Changing a nanobody against an immunity protein 30 domain

The target was an immunity protein 30 domain-containing protein from Eubacteriales.

Target sequence: MTNFKELKNKIKHGDFQFVYDELKKSDFEYTLENIEKEFSSVDNRDMFCYLLYVVSNENTPKHTILLCDYLMYSGTFFYNRETVIKYLLDNCLVKSGNDITLIEWILSMYEYNPDSPYNEKEIANFNCIYDSLK

Starting nanobody, numbered sequentially along the chain: QVQLQESGGGLVQAGGSLRLSCAASRSISIFSALNWYRQPPGMQRELVATITRRDETDYADSVKGRFTISRDRARNTVYLQMNSLKPEDTGVYYCNAELKPIFAKDALNYWGQGTQVTVSS

In silico complex, binder last:
């Protein structure tokens, strides 16, 4: 049973490795389902630092999505976030060999909000790649 | 952009079966949830079945055990298998897709045009 109250307190005090190790014990999809609900009260600066720590520790498509989703949709004002998000996504696409989960998230981001860091030509290319992979 | 198109409705005798299909213009894997709603004559639209991105399903009490929601990711299609149909199942059935990023507070909802299901006694 995940103790999210304890994890939030650990984030507040910079104990990021503890939080990473505890969340790693559960299925990643369980983490995705609960993280917005449970961590909504965490200070945005602490949350950003934690998510950056996670990506730096293990740079996977799922962890990259988590940081990028937070930067884009958390309601926190991260000025110029689109540049950073595009950089993170582009690098992860190369490293992961166009991971299907990453492309799905990019396409969902484009559909959700017109403030996508990608233009229509780039999105059309992602759709083509996606169709070839599935 | 996202477009949903229902098909498979029609007239059927009580006790019969129908399979509804909903074709999406985008990958159905991008949506956080896919739903079927129905609007009985003279009534408000009600949720019938849901399937999450992780294939967890839920049903209205009135259809549990009779209806099954499923999807085919390769075909970008959502299905509603309706068995043991009753006259009270009559209505317009709508396909619905929810799009919600992990940290967003609000979901966007996309709706099909609907398909008529009529169950005669």
């Amino acid at each position: 049973m995940t103790n999210f109250k304890e994890l939030k307190n650990k984030i507040k005090h910079g104990d990021f490795q503890f939080v990473y190790d505890e969340l790693k014990k559960s299925d990643f999809e369980y983490t995705l389902e609960n993280i917005e609900k449970e961590f909504s009260s965490v200070d945005n600066r602490d949350m950003f630092c934690y998510l950056l720590y996670v990506v730096s520790n293990e740079n996977t498509p799922k962890h990259t999505i988590l940081l990028c989703d937070y930067l884009m949709y958390s309601g926190t004002f991260f000025y110029n976030r689109e540049t950073v998000i595009k950089y993170l996504l582009d690098n992860c696409l190369v490293k992961s060999g166009n991971d299907i989960t990453l492309i799905e998230w990019i396409l969902s981001m484009y559909e959700y909000n017109p403030d996508s860091p990608y233009n229509e030509k780039e999105i059309a290319n992602f759709n083509c790649i996606y169709d070839s992979l599935k | 952009q996202v477009q949903l198109q229902e098909s498979g409705g029609g007239l059927v005798q009580a006790g019969g079966s129908l399979r509804l299909s909903c074709a999406a213009s985008r990958s159905i894997s991008i949506f956080s949830a896919l739903n079927w709603y129905r609007q009985p004559p003279g009534m408000q639209r009600e949720l019938v079945a849901t399937i999450t991105r992780r294939d967890e399903t839920d049903y209205a009490d009135s259809v549990k055990g009779r209806f099954t929601i499923s999807r085919d990711r390769a075909r970008n299609t959502v299905y509603l298998q309706m068995n043991s149909l009753k006259p009270e199942d009559t209505g317009v059935y709508y396909c619905n897709a929810e799009l919600k990023p992990i940290f967003a507070k609000d979901a966007l909802n996309y709706w099909g045009q609907g398909t008529q299901v009529t169950v005669s006694s």

All structures and outcomes here are computed predictions, and none has been tested experimentally.

As a result of R26S/D106Q, predicted affinity was essentially unchanged. In CDR1, serine gave up the salt bridge from R26 to target E111, apparently at little cost. In CDR3, Q106 kept the backbone hydrogen bond to target Y112, which needs no particular side chain. The starting nanobody remained the template, the best design so far and the base for further changes.

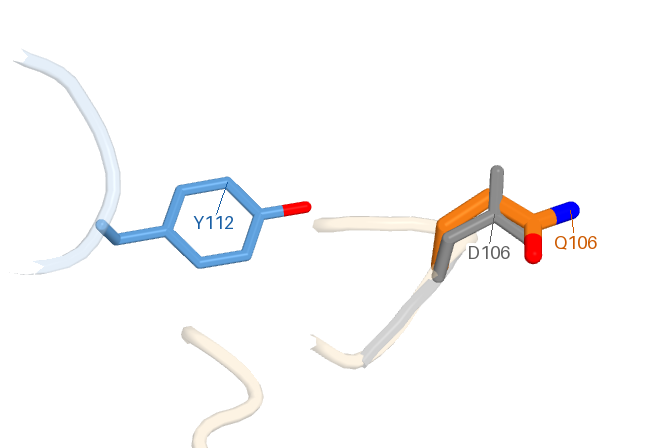
D106Q beside target Y112, with the old side chain gray, the new one orange and target residues blue. Here and below, any dashes link polar atoms that lie close in one sampled model; only those that persist from model to model count as bonds in the text.

With F103T/L108M in CDR3, the predicted interface was far worse than the template's, and the binder could not be placed reliably. F103 had nestled among target I35, E36, M47, L66, D69, Y70, Y73 and S74, while L108 lay against target Y112. Small, polar threonine probably could not fill that largely hydrophobic pocket, though L108M may have contributed.

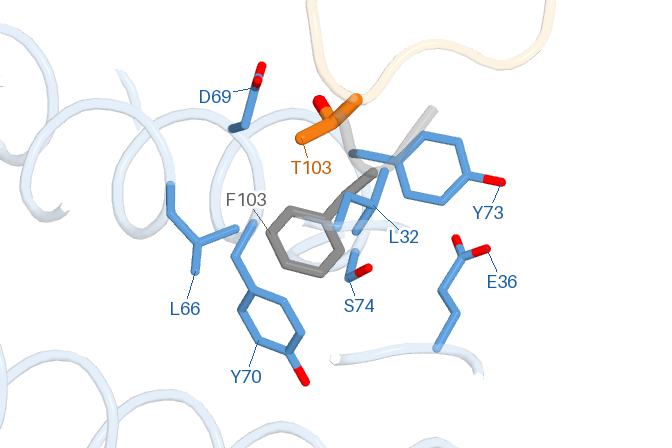
F103T with target L32, E36, L66, D69, Y70, Y73 and S74.

The predicted effect of E56R/P101K on binding was strongly unfavorable, again leaving the binding position uncertain. E56 in CDR2 had sat near the like-charged target E33, so arginine looked reasonable. However, P101 in CDR3 had rested against target Y73 and Y112, where a flexible, charged lysine may fit poorly.

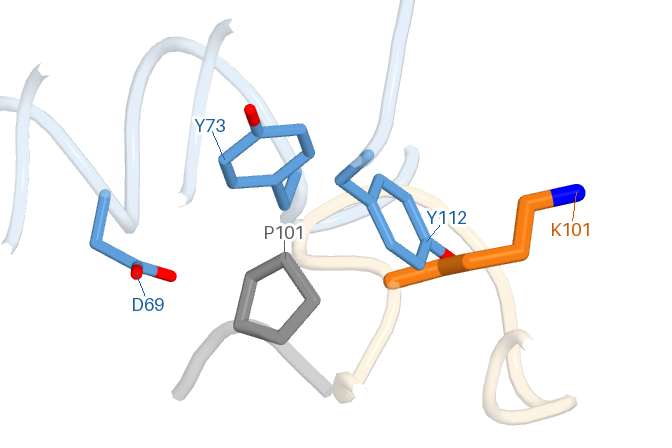
P101K, laid onto the earlier design's pose, with target D69, Y73 and Y112.

I102W in CDR3 brought neither a gain nor a loss in predicted affinity. Isoleucine had contacted target L66 and D69. Tryptophan reached target L32 and I65 in place of L66 and kept the backbone hydrogen bond to D69, suggesting room for different hydrophobic shapes. The template stayed.

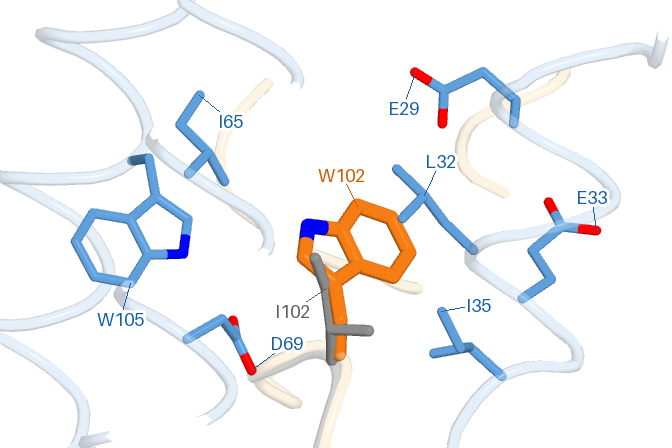
I102W with target L32, I65, D69 and their neighbors.

The modelled interface with S29Y/D55G was better than the template's. S29 in CDR1 had only grazed target E104 and Y130, whereas tyrosine lay against E104, and the binder's framework R73 gained a salt bridge to that glutamate. Position 55 in CDR2 made no lasting contact in either form. The pair became the new template.

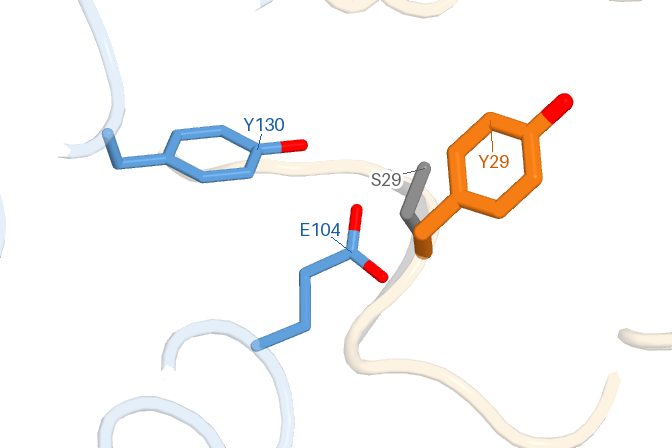
S29Y with target E104 and Y130.

The computed effect of T52E/R54W in CDR2 was favorable. R54 had formed salt bridges with target D27 and E33 and touched E29, yet tryptophan merely brushed target T31. Position 52 stayed clear of the target throughout. These contacts did not explain the gain, but both changes were carried forward.

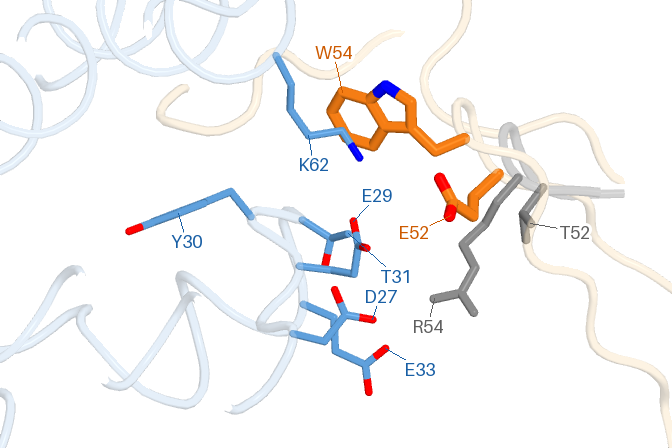
T52E/R54W with target D27, E29, T31, E33 and nearby residues.

As a result of Y29S/P101F, predicted affinity fell sharply. S29 traded the tyrosine's contact with target E104 for a hydrogen bond to target Y130. F101 kept target Y73 and Y112 and added D69, W105, S108 and M109. Touching more of the target did not rescue the pair, and either change could have been responsible.

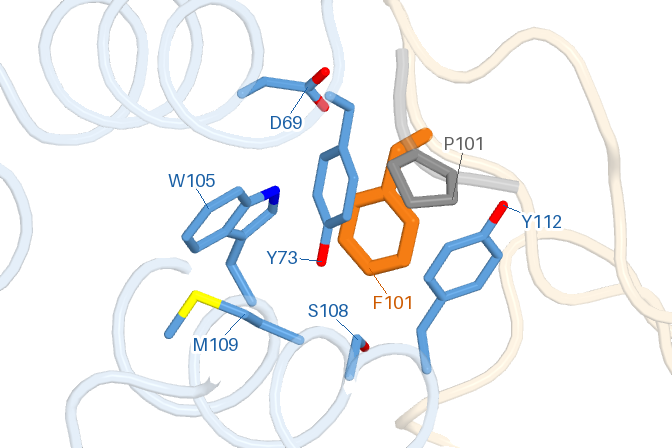
P101F with target D69, Y73, W105, S108, M109 and Y112.

With Y29N alone, the predicted interface was far worse than the template's. Asparagine still touched target E104 and made hydrogen bonds to E104 and Y130, but binder R73 lost its salt bridge to E104 and its contacts with target I100 and K134. This single change suggested that the broad tyrosine ring was worth more than a small side chain's hydrogen bonds.

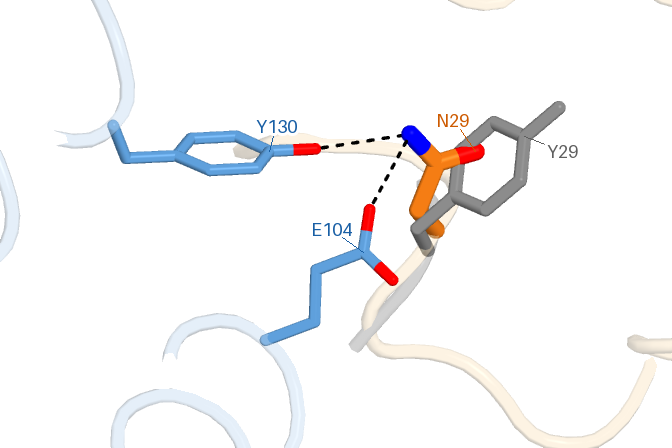
Y29N with target E104 and Y130.

The predicted effect of F103Y/A104G in CDR3 was strongly unfavorable. Y103 made a hydrogen bond to the backbone of target L32 but lost the phenylalanine's contacts with target L51, Y73 and S74. A104 had leaned on target Y73 and Y112, whereas glycine only skimmed D69 and Y73, and the binder shifted. A hydroxyl in the pocket, a looser loop or both may have been the cause.

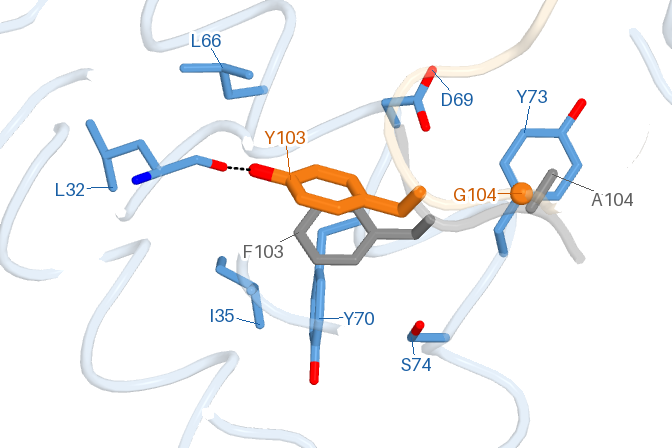
F103Y/A104G with target L32, I35, L66, D69, Y70, Y73 and S74.

As a result of E56S in CDR2, the binder gained predicted affinity. The glutamate had no stable contact in this template, while serine hydrogen-bonded to target E29 through both side chain and backbone. Binder W54 also settled against target F28 and E29. Removing a negative charge probably let the loop approach this acidic helix, and the change joined the template.

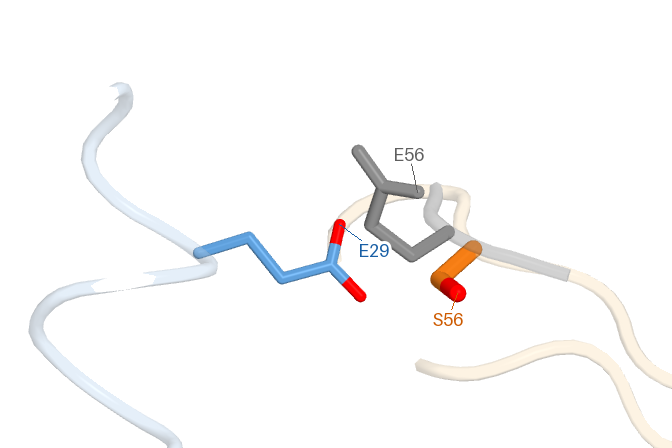
E56S with target E29.

The modelled interface with E52T/K105H was far worse than the template's. Threonine removed a like charge near target E29 and E33, and position 105 in CDR3 had no consistent contact as lysine or histidine. Binder W54 lost its hold on target F28, E29 and L32, though the contacts at the changed positions did not explain why.

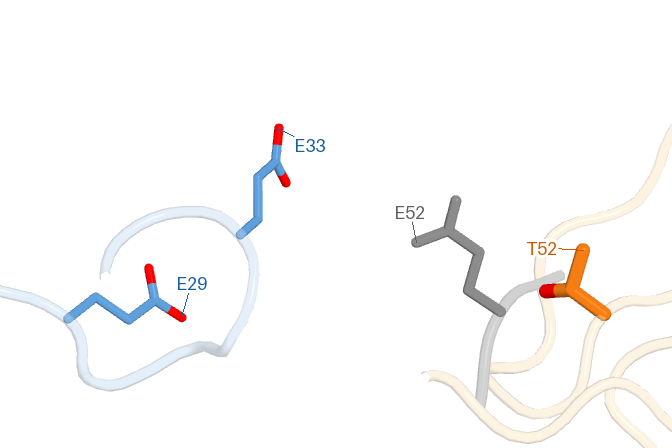
E52T with target E29 and E33.

The computed effect of I28V/E52T was favorable. Position 28 in CDR1 stayed off the target, and T52 again removed the charge near target E29 and E33, now just grazing E33. Binder K105 gained a salt bridge to target E36, and F103 reached target M47, although S56 lost its backbone bond to E29. The contrast with the previous design cast suspicion on K105H, though neither pair isolated a change. This became the template, restoring the original T52.

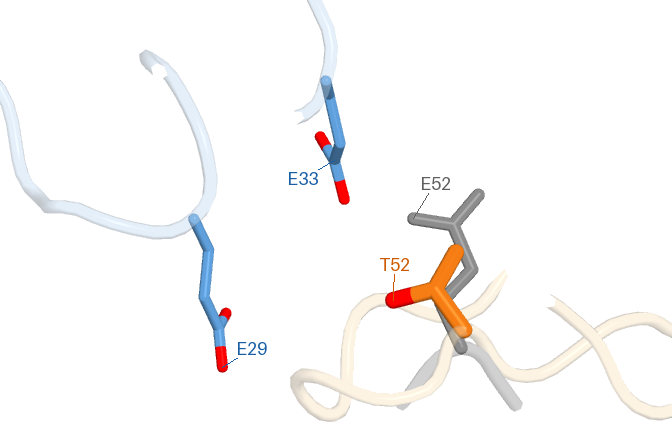
E52T with target E29 and E33.

Y29S/P101F, repeated on this template, caused a large loss of predicted affinity. S29 still touched target E104, and F101 again spread beyond the two target tyrosines to D69, W105, S108 and M109. The salt bridge from binder K105 to target E36 disappeared. Since replacing Y29 alone had been so costly, the result said little about F101 itself.

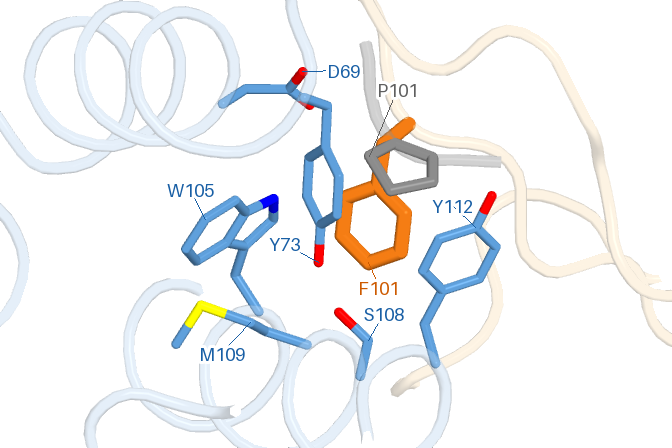
P101F with target D69, Y73, W105, S108, M109 and Y112.

With G55L/P101T, the predicted interface was far worse than the template's. Leucine lost the glycine's faint contact with target E29, and threonine kept target Y112 but lost Y73. The binder moved, pulling its W54, L99 and I102 off target F28, S108 and L32, respectively. Glycine and proline both influence backbone shape, so either replacement may have distorted a loop.

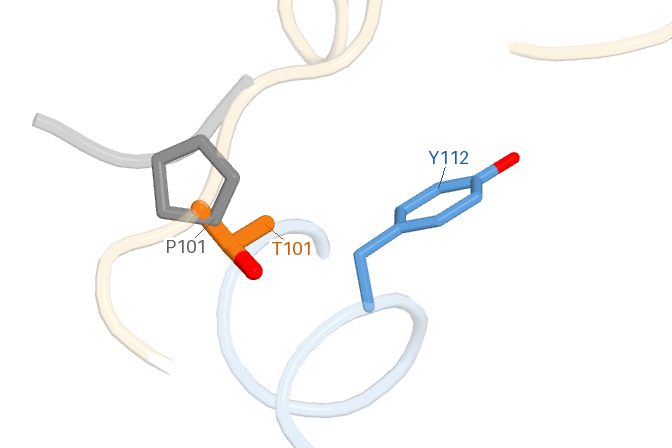
P101T with target Y112, the old binder laid onto the new pose.

The predicted effect of W54R/S56H was unfavorable. W54 had by now covered target F28, E29, L32 and T101. Arginine kept only E29 of these and formed salt bridges to target D27 and E33, while histidine lost the serine's light contacts with E29 and E33. Binder R53 and K105 also lost their bonds to target S108 and E36.

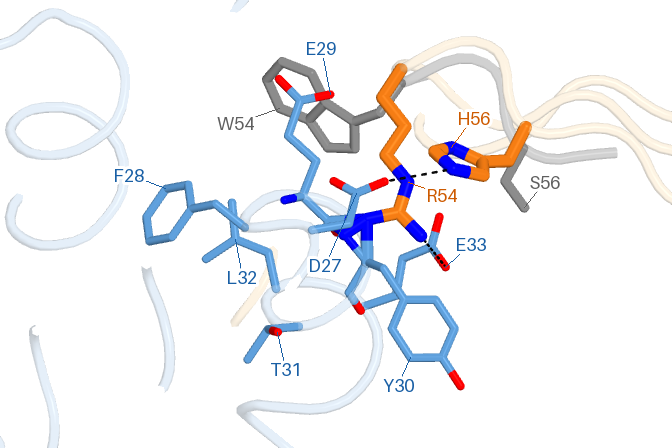
W54R/S56H with target D27, F28, E29, L32, E33 and their neighbors.

As a result of W54R alone, predicted affinity dropped. Arginine formed a salt bridge with target E29 but abandoned F28, L32 and T101, and binder R53 again lost its hydrogen bond to target S108. Despite the surrounding acidic residues, covering this partly hydrophobic patch appeared to matter more than pairing charges.

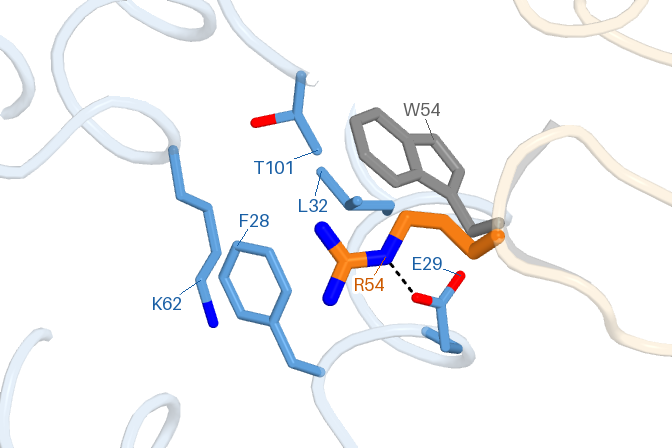
W54R with target F28, E29, L32, K62 and T101.

The modelled interface with Y29S/T52N was far worse than the template's. S29 still touched target E104, and N52 exchanged the threonine's slight contact with target E33 for a hydrogen bond to E29. Binder I30 and R53 lost contacts with target E104 and S108, respectively. The result matched every other removal of Y29, although T52N may have contributed.

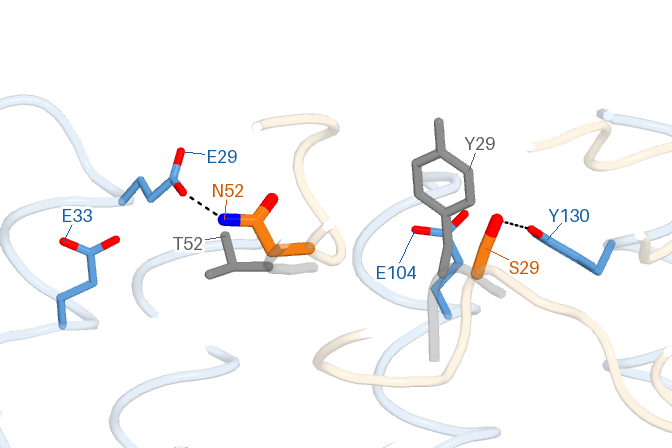
Y29S/T52N with target E29, E33, E104 and Y130.

The best design overall carried I28V/S29Y/R54W/D55G/E56S. Its interface was confidently modelled, and its predicted binding was far better than that of the starting nanobody.

Final sequence: QVQLQESGGGLVQAGGSLRLSCAASRSVYIFSALNWYRQPPGMQRELVATITRWGSTDYADSVKGRFTISRDRARNTVYLQMNSLKPEDTGVYYCNAELKPIFAKDALNYWGQGTQVTVSS

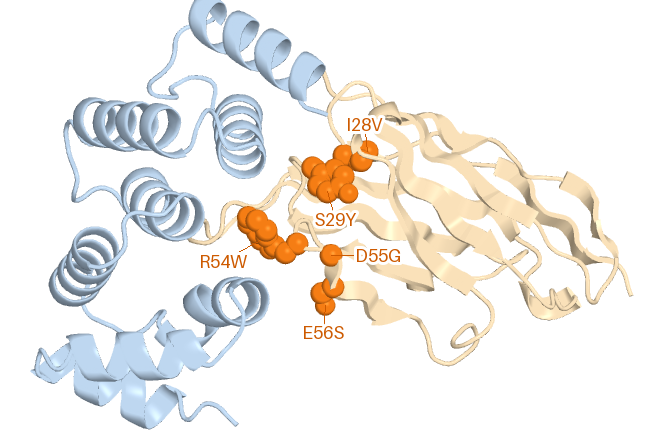
The final complex, with the target pale blue, the binder pale orange and side chains that differ from the start as orange spheres.

The predictions favor a hydrophobic CDR3 tip against the target's helices. Binder F103 filled the pocket around target I35, M47, L66, Y70 and Y73, and the backbones of binder positions 102 and 103 bonded to target D69. Position 102 accepted isoleucine or tryptophan, while binder L99, P101, A104 and L108 surrounded target Y112. Every design that replaced P101 or F103 fared far worse, though always alongside a second change.

Outside CDR3, the predictions favor two aromatic side chains on the binder: tyrosine at 29 against target E104, which also paired with framework R73, and tryptophan at 54 over target F28, L32 and T101. Near the acidic target E29 and E33, they favor small, neutral binder residues, most clearly serine at 56 and less certainly T52 and G55. Binder K105, opposite target E36, seems worth keeping, whereas R26 and D106 appeared replaceable. The main things to avoid are negative charge facing that acidic helix and giving up aromatic packing for extra hydrogen bonds or salt bridges.